# Lab notebook: a three-helix grip on a FlgN family protein

## How the starting design sits

The target is a FlgN family protein from *Kyrpidia*, possibly one domain of it. FlgN proteins are chaperones for flagellar export. The binder is a 93-residue minibinder.

Target sequence: MSLDKEGLLAVLHTQQGLLKRMSDLGEDILRAAGEEDAVQRVMTLSDTRKEVFEQLREVMSPEDLRLAALLDHPDPEIRDAAGQVKDQFEAVMEQDRRLQQTFVNLLGKVGDTLLGLQQSLKVEKTYRQGGGTPDGVFFDRRR

Starting binder sequence: EEEEDEEFEERIRELREEVREVLEEPDEDPEKKEILEKIKEALEYILIAFEEIKDFGDFRGFIFGGEPSEEGLEEFEEEAEEEEREEEEEEEE

Folding the sequences together gives this model.
């Protein structure tokens, strides 16, 4: 089903709006990453951003609605609007590079927490079990 | 950077397995168990978010050209070169 000019402009405005929502959510994620309880807030925002991306995928995937087609459209108004969508798309990709570093940093924090917990559990287990063996001196002496 | 991405995903999977093993052991400390459950959830979310970033990057190739039939092979090579050039021009950061 082909769209006329008015319909194509409406789709392009929708694409741009969804990309702006992804960008706004991406900035919220970057901001939240520096806060206490960063992991949970970042993940909630990321889920919302994923939902927006799924909507964007629907309105950009049809062959006549892809940027490859619209950037070469004979109507200069369509080309201009497609160029704005392209610019916003590339801005989101640049933001994604920063987000990727944010997720690397968050993984490091989660890993440090796990390591600390594992070390605490090992110390507790060894102390309670008499120094690291099941037949350890502490166990026998405490019975 | 594709090797780095694979290492990152593998690291997440390793951490998820470590958490799973600790959670399977009997533990009388419910506070530590709650923390481990939150770590497990965080690892899953981080992996999903990372995969979403990769999916968005893959989507760019699709909407700028994709991989169509015979004509697409020639266009694909040109679009790859153009994409690389545009990234370099936008590199102000």
């Amino acid at each position: 089903m082909s769209l006329d000019k008015e319909g194509l402009l409406a789709v392009l405005h929708t694409q741009q709006g969804l990309l702006k929502r992804m960008s706004d959510l991406g900035e919220d994620i970057l901001r939240a990453a520096g806060e206490e309880d960063a992991v949970q807030r970042v993940m909630t925002l990321s889920d919302t951003r994923k939902e927006v991306f799924e909507q964007l995928r629907e309105v950009m995937s049809p062959e006549d609605l892809r940027l490859a087609a619209l950037l070469d459209h004979p109507d200069p108004e369509i080309r201009d609007a497609a160029g704005q969508v392209k610019d916003q798309f590339e801005a989101v990709m640049e933001q994604d590079r920063r987000l990727q570093q944010t997720f690397v940093n968050l993984l490091g924090k989660v890993g440090d927490t796990l390591l600390g917990l594992q070390q605490s559990l090992k110390v507790e287990k060894t102390y309670r079990q008499g120094g690291g063996t099941p037949d350890g001196v502490f166990f026998d002496r405490r019975r | 950077e594709e090797e780095e991405d694979e290492e990152f995903e593998e690291r997440i999977r390793e951490l998820r397995e470590e958490v799973r093993e600790v959670l399977e052991e009997p533990d009388e400390d419910p506070e530590k168990k709650e923390i481990l459950e939150k770590i497990k959830e965080a690892l899953e979310y981080i992996l999903i978010a990372f995969e979403e970033i990769k999916d968005f990057g893959d989507f760019r190739g699709f909407i700028f050209g994709g991989e169509p039939s015979e004509e697409g092979l020639e266009e694909f090579e040109e679009e790859a070169e153009e994409e690389e050039r545009e990234e370099e021009e936008e590199e102000e950061e």

Every structure and every outcome here is computed, not measured, so whether any design really binds is unknown.

Three binder helices contact the target. On helix 1, Phe8 lies against target Phe103, Val104 and Leu107, and Leu15 against Leu107 and Gly111. On helix 2, Leu36, Ile39 and Leu43 cover a nonpolar stretch from Val110 to Leu117, while Lys32 forms a salt bridge with Glu124. On helix 3, Phe56 and Phe59 meet a greasy patch that includes target Phe53, Phe89 and Met93. This design is the first reference.

## Helix 2 and its far end

Round 1 makes the mutations I35D, E52W and F62Y. When they are introduced into the reference, predicted binding is weakened, and the reference stays. Ile35 grazes target Thr113 and Leu117; Asp35 only grazes Leu117. Trp52 keeps Glu52's packing on Lys50 and adds Phe53, and Tyr62 gains a hydrogen bond to Arg66. One likely reason for the loss is Asp35, whose charge suits a leucine poorly.

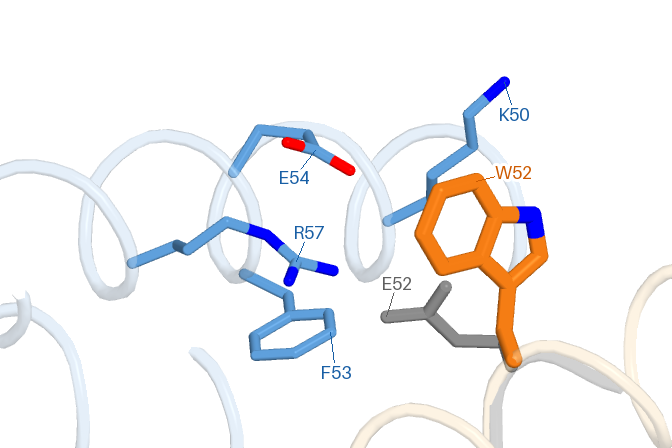
Close-up of E52W, with the old side chain gray, the new one orange and the target's Lys50, Phe53, Glu54 and Arg57 blue. These views use one predicted model apiece and draw its polar contacts as dashes; the text follows the consensus of the predictions, so the two can differ.

Round 2 makes K32R, F62L and F64L. Relative to the reference, they make the binder a better predicted binder of the target, and all three carry forward. Arg32 keeps the salt bridge with Glu124 and the packing on Leu117, but not that on Leu121. Leu62 gives up Ser61 and Arg66, and Leu64 holds Leu67 without Lys86. Phe59 now also reaches Leu56. These contacts don't clearly explain the gain.

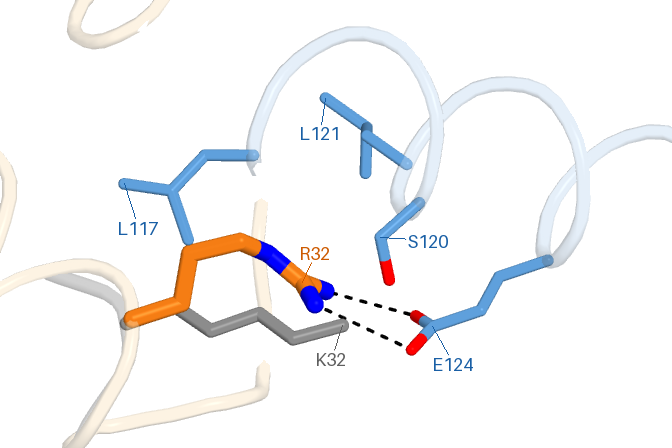
Close-up of K32R beside the target's Leu117, Ser120, Leu121 and Glu124.

Round 3 makes A42V, L43F and E52L. With these in place, the binder is predicted to underperform the reference by a wide margin, so none is kept. Val42 packs on Val39, which Ala42 only brushes. Phe43 moves from Val110 to Leu107. Leu52 touches Arg49, Lys50 and Phe53, but loses the hydrogen bond that Glu52's side chain makes to the backbone of Lys50. That lost polar contact may contribute.

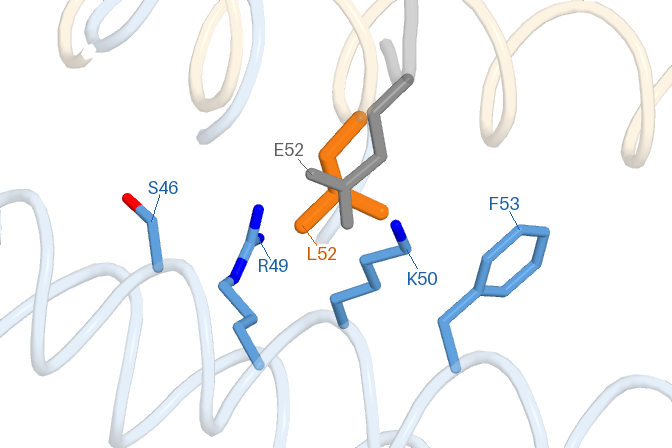
Close-up of E52L beside the target's Ser46, Arg49, Lys50 and Phe53.

## The aromatic patch under helix 3

Round 4 makes D5K, F56L and L64I. The trio, placed in the reference, is predicted to be unfavorable to binding, and the reference stands. Residue 5 grazes Gln100 either way, and residue 64 packs on Leu67 either way. Phe56 touches Leu19, Met22, Phe53, Phe89, Val92 and Met93; Leu56 loses Leu19 and Val92. The smaller, non-aromatic side chain probably fills this patch less well.

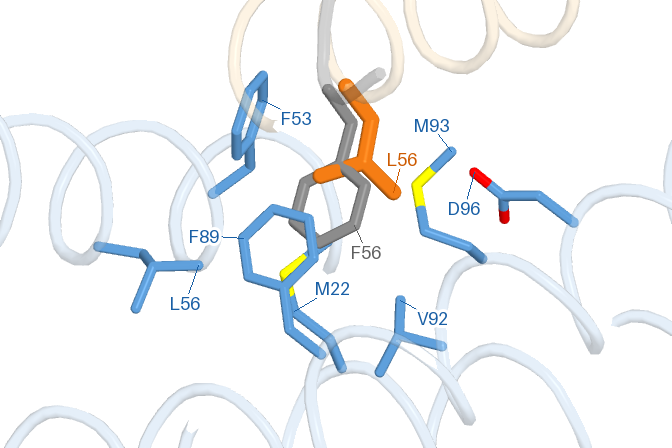
Close-up of F56L beside the target's Met22, Phe53, Leu56, Phe89, Val92, Met93 and Asp96.

Round 5 changes the binder by F8L, F56M and F59A. What follows is a large predicted impairment, and nothing carries forward. Leu8 keeps Val104 but drops Phe103 and Leu107. Met56 loses only Leu19. Ala59 barely reaches Phe53, where Phe59 also covers Leu56, Arg57, Met60 and Phe89. The likeliest reason is the loss of aromatic surface at positions 8 and 59, though the round cannot separate them.

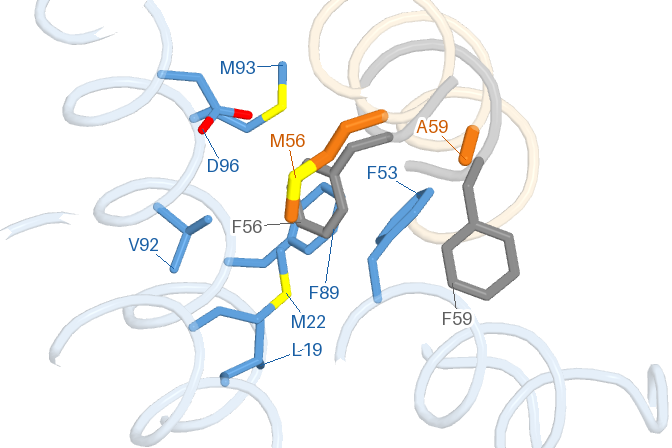
Close-up of F56M and F59A beside the target's Leu19, Met22, Phe53, Phe89, Val92, Met93 and Asp96.

Round 6 makes L36F, A42V and R60K. Following them, the binder is predicted to bind more weakly, and the reference is unchanged. Phe36 adds Leu114 to Leu117, and Val42 again packs on Val39. Lys60 still lies on Phe89 and Met93 but lacks Arg60's salt bridge with Glu90. Losing that charge pair may matter, as may the contacts that Arg32 and Ile35 lose with Leu117.

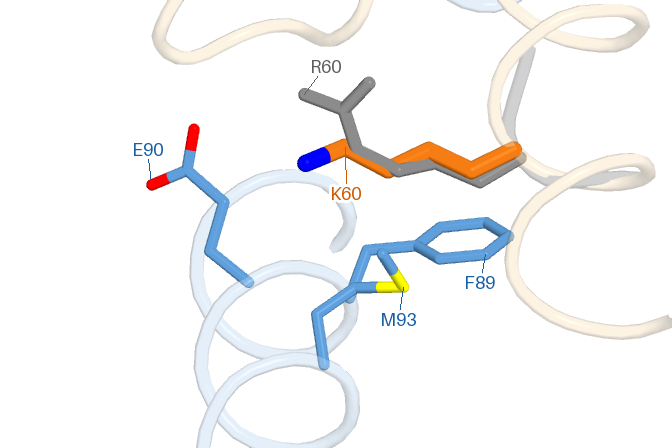
Close-up of R60K beside the target's Phe89, Glu90 and Met93.

Round 7 makes F59D, R60V and L64K. When they enter the reference, predicted binding is greatly weakened, and all three are dropped. The model settles on no reliable placement, so there are no new contacts to read. In the reference, Phe59 packs on Phe53, Leu56, Arg57, Met60 and Phe89. A charged aspartate probably suits that mostly nonpolar surface badly.

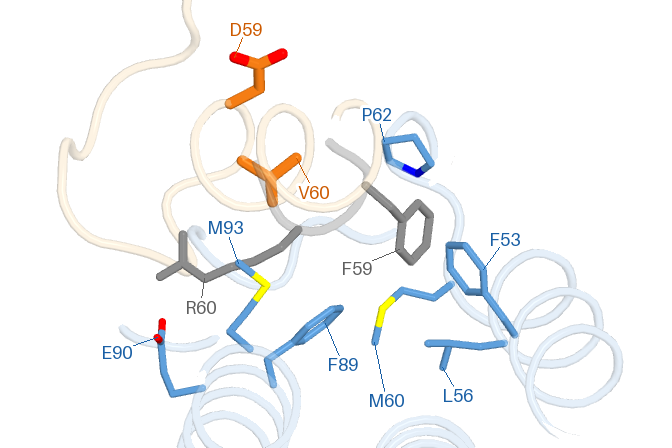
Close-up of F59D and R60V, the variant laid onto the earlier design's pose, beside the target's Phe53, Leu56, Met60, Pro62, Phe89, Glu90 and Met93.

## The turn between helices 2 and 3

Round 8 makes F50Y, E52K and K54P. Relative to the reference, they make the binder a better predicted binder, and all three carry forward. Tyr50 keeps Gln100 and adds Phe103. Lys52 gives up Glu52's hydrogen bond to the Lys50 backbone but packs on Ser46, Asp47 and Lys50 and forms a salt bridge with Asp47. Pro54 packs on Phe53, where Lys54 has no steady contact. The new charge pair plausibly helps, though the round doesn't isolate it.

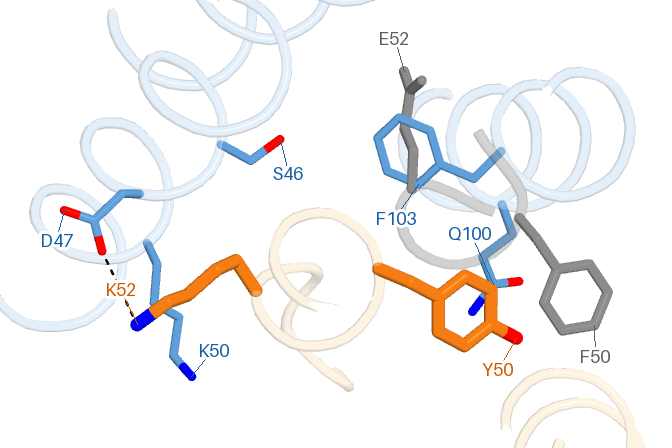
Close-up of E52K and F50Y, the old binder laid onto the new pose, beside the target's Ser46, Asp47, Lys50, Gln100 and Phe103.

Round 9 makes I12Y, G65M and F76V. With these in place, the binder is predicted to match the reference, which is retained. Tyr12 packs on Leu107 just as Ile12 does. Residue 65 only brushes Ala68 before and after, and residue 76 has no steady contact in either form. So little changes at the mutated positions that a flat result is unsurprising.

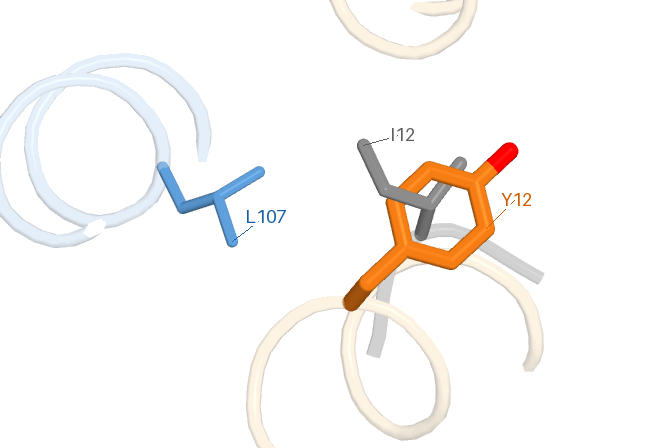
Close-up of I12Y beside the target's Leu107.

Round 10 makes R11M, V22T and Y50L. Placed in the reference, they are predicted to be strongly unfavorable to binding, and none is kept. Met11 only skims Leu107, on which Arg11 packs. Thr22 swaps packing on Gln118 for a hydrogen bond to it. Leu50 still touches Gln100 and Phe103, but without an aromatic ring. Phe8 also loses Phe103. The contacts only partly account for so large a drop.

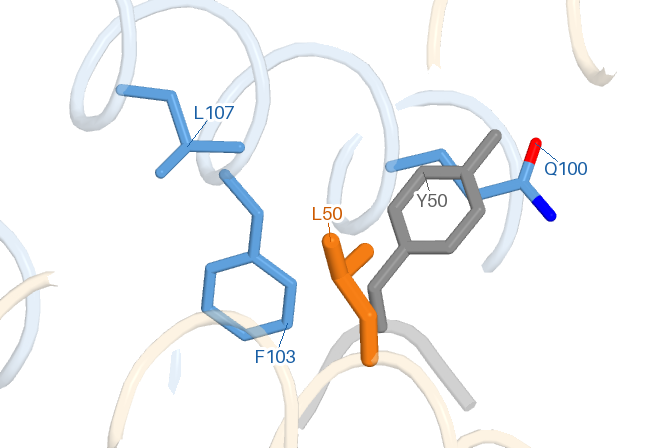
Close-up of Y50L beside the target's Gln100, Phe103 and Leu107.

Round 11 changes the binder by A49L, Y50I and F59V. The predicted result is severe impairment, and the reference stays. Again no dependable pose emerges, so the new contacts are unknown. In the reference, Ala49 packs on Phe103, Tyr50 on Gln100 and Phe103, and Phe59 on Arg57, Met60 and Phe89. Replacing two aromatic residues with smaller aliphatic ones may cost too much surface.

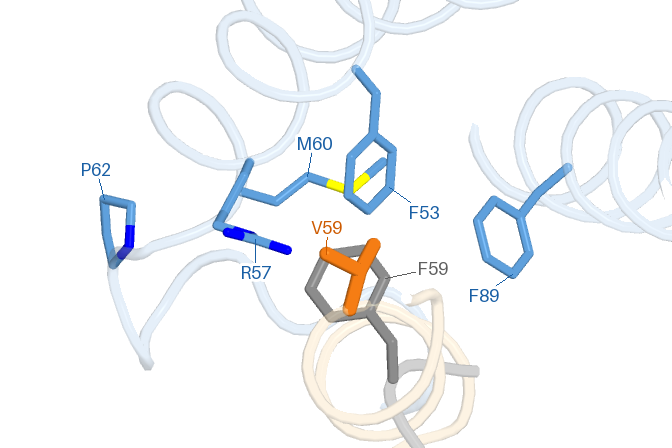
Close-up of F59V beside the target's Phe53, Arg57, Met60, Pro62 and Phe89.

## Across the three helices

Round 12 makes L15N, L36A and F59Y. Following them, the binder is predicted to bind more strongly, and all three carry forward. Asn15 packs on Leu114 instead of Leu107 and Gly111, and Ala36 barely meets Leu117. Tyr59 packs on Phe53, Phe89, Val92, Met93 and Asp96, with a hydrogen bond to Asp96. Nearby, Asp58 gains a salt bridge with Arg57, while Phe56 loses several contacts. Tyrosine, both aromatic and polar, probably suits this mixed site.

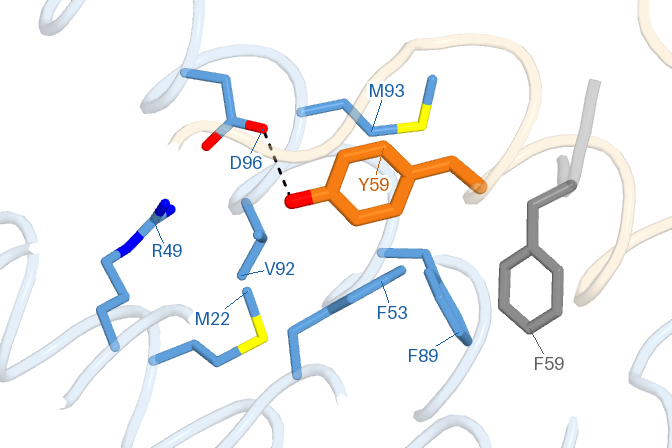
Close-up of F59Y beside the target's Met22, Arg49, Phe53, Phe89, Val92, Met93 and Asp96.

Round 13 makes V19K, I46V and K52P. When they are introduced into the reference, predicted binding is greatly weakened, and none is kept. No trustworthy pose results. The reference has Val19 on Leu114, Ile46 on Leu106, and Lys52 paired with Asp47. Proline cannot supply that positive charge, which may be part of the loss.

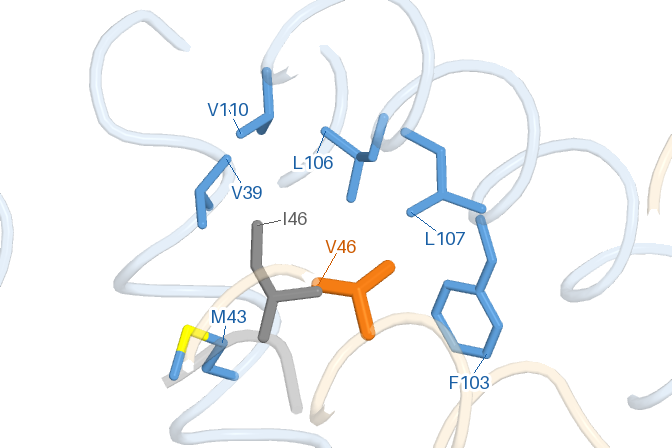
Close-up of I46V beside the target's Val39, Met43, Phe103, Leu106, Leu107 and Val110.

Round 14 makes A49K, Y59K and I63W. Relative to the reference, they make the binder a far poorer predicted binder, and the reference holds. The whole pose shifts. Lys49 still packs on Phe103, but Lys59 finds no steady contact. Trp63 packs widely, on Gln15, Leu19, Leu56, Met60, Leu67, Val85 and Phe89, but the backbone bond between Ile63 and Ala68 is gone. Losing Tyr59's aromatic ring is a plausible cause.

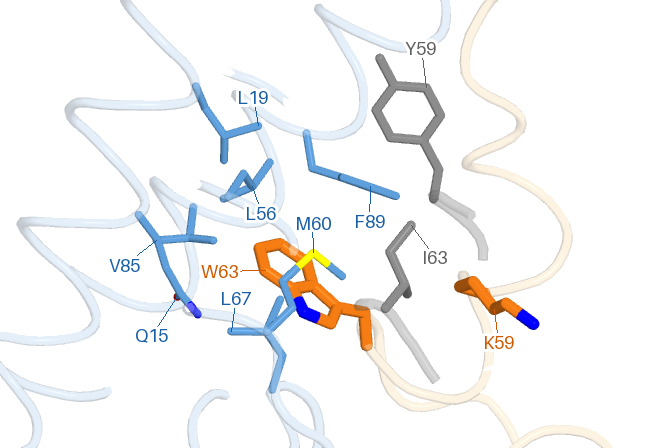
Close-up of I63W and Y59K beside the target's Gln15, Leu19, Leu56, Met60, Leu67, Val85 and Phe89.

Round 15 makes I12L, A49L and Y50I. With these in place, the binder is predicted to fall far short of the reference, which remains. Leu12 keeps Leu107. Leu49 adds Val42 and Met43 to Phe103, while Ile50 loses Gln100. Elsewhere, Phe8 loses Phe103 and Glu25 loses its salt bridge with Lys125. The larger residue 49 may disturb the fit around it.

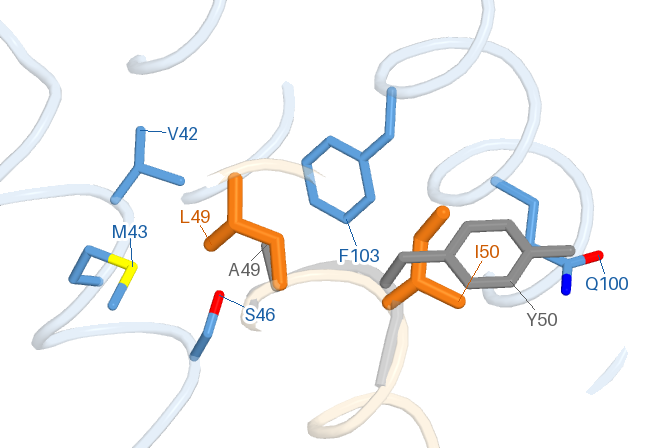
Close-up of A49L and Y50I beside the target's Val42, Met43, Ser46, Gln100 and Phe103.

## Helix 1 and its neighbors

Round 16 makes F8K, D27G and I63V. In the reference, this set is predicted to be very unfavorable to binding, and it is set aside. Phe8 packs on Phe103, Val104 and Leu107; Lys8 holds none of them steadily. Gly27 removes a negative charge near Glu124, and Val63 keeps the backbone bond with Ala68 while packing on Leu67 and Phe89. A charged lysine is probably a poor match for the nonpolar surface under residue 8.

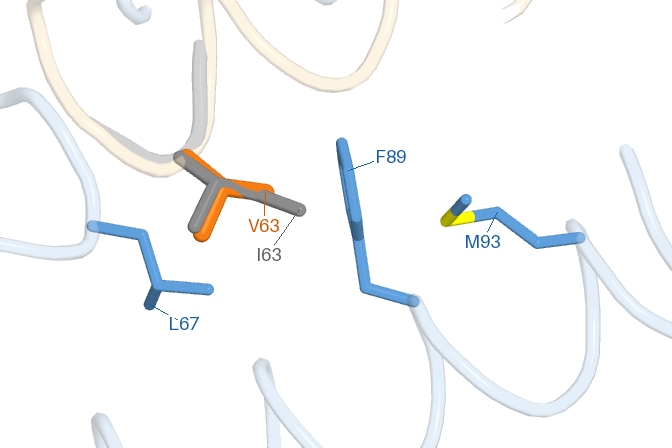
Close-up of I63V beside the target's Leu67, Phe89 and Met93.

Round 17 changes the binder by F8Y, I46M and G61L. The predicted consequence is impairment, and the reference stays. Tyr8 keeps all three of Phe8's contacts, and Met46 adds Leu107 to Leu106. Leu61, however, only grazes Arg66, to which Gly61's backbone makes a hydrogen bond. That lost bond may explain some of the decline.

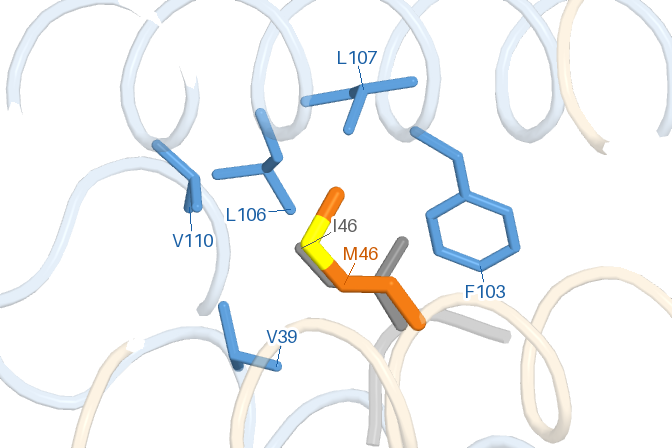
Close-up of I46M beside the target's Val39, Phe103, Leu106, Leu107 and Val110.

Round 18 makes F8H, L43Q and Y50W. Following them, the binder is predicted to bind much more weakly, and none is kept. His8 packs on Gln100 and Val104 but loses Phe103 and Leu107. Gln43 trades Val110 for Leu107, and Trp50 adds Val104. Glu25 again loses Lys125. More polar side chains at 8 and 43 probably suit these nonpolar neighbors less well.

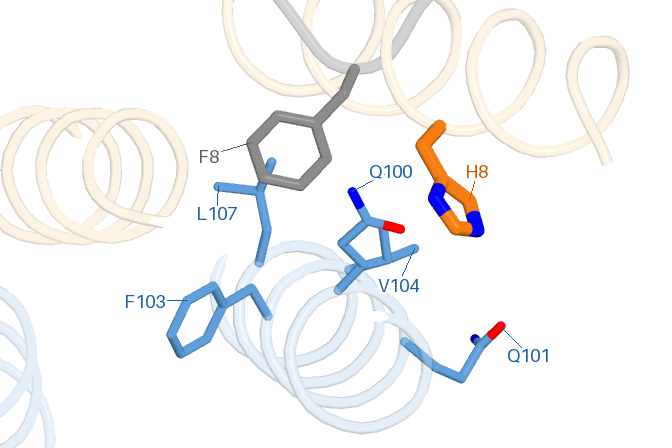
Close-up of F8H beside the target's Gln100, Gln101, Phe103, Val104 and Leu107.

## The best design

The best design is the reference set in round 12. It carries K32R, F62L, F64L, F50Y, E52K, K54P, L15N, L36A and F59Y, and is predicted to bind far better than the starting design.

Final binder sequence: EEEEDEEFEERIRENREEVREVLEEPDEDPERKEIAEKIKEALEYILIAYEKIPDFGDYRGLILGGEPSEEGLEEFEEEAEEEEREEEEEEEE

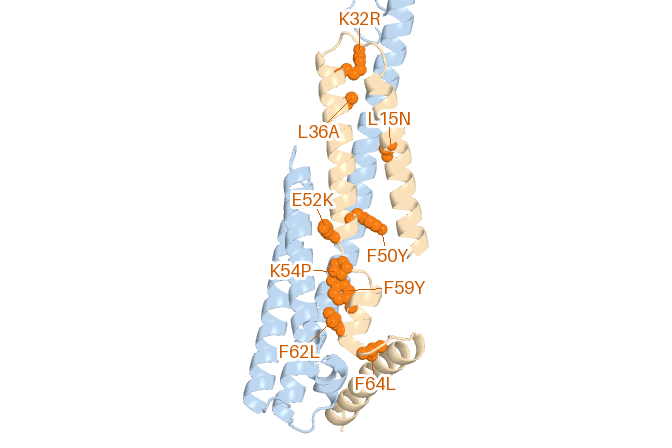
The whole final complex, target pale blue and binder pale orange, with the side chains that differ from the start as orange spheres.

## What this target wants from a binder

The predictions favor an aromatic residue at binder position 59, over target Phe53, Phe89 and Met93. Tyrosine, which also bonds to Asp96, is in the best design; alanine, aspartate, valine and lysine all appear in rounds that fall far behind. Position 8 seems to want phenylalanine against Phe103, Val104 and Leu107. Leucine, lysine and histidine accompany large losses, and tyrosine a smaller one.

Charge is best matched to the target: a positive residue at 32 for Glu124, and lysine at 52 for Asp47. Tryptophan, leucine and proline at 52 all sit in losing sets. At 50, tyrosine is favored over leucine, isoleucine and tryptophan. Nonpolar residues at 35, 39 and 43 suit the stretch from Val110 to Leu117, while position 12 tolerates tyrosine.

The predictions advise against charge on the nonpolar patches, against enlarging Ala49, and against disturbing Gly61, whose backbone bonds to Arg66. Since mutations were always made in threes, each of these lessons is a lean, not a proof.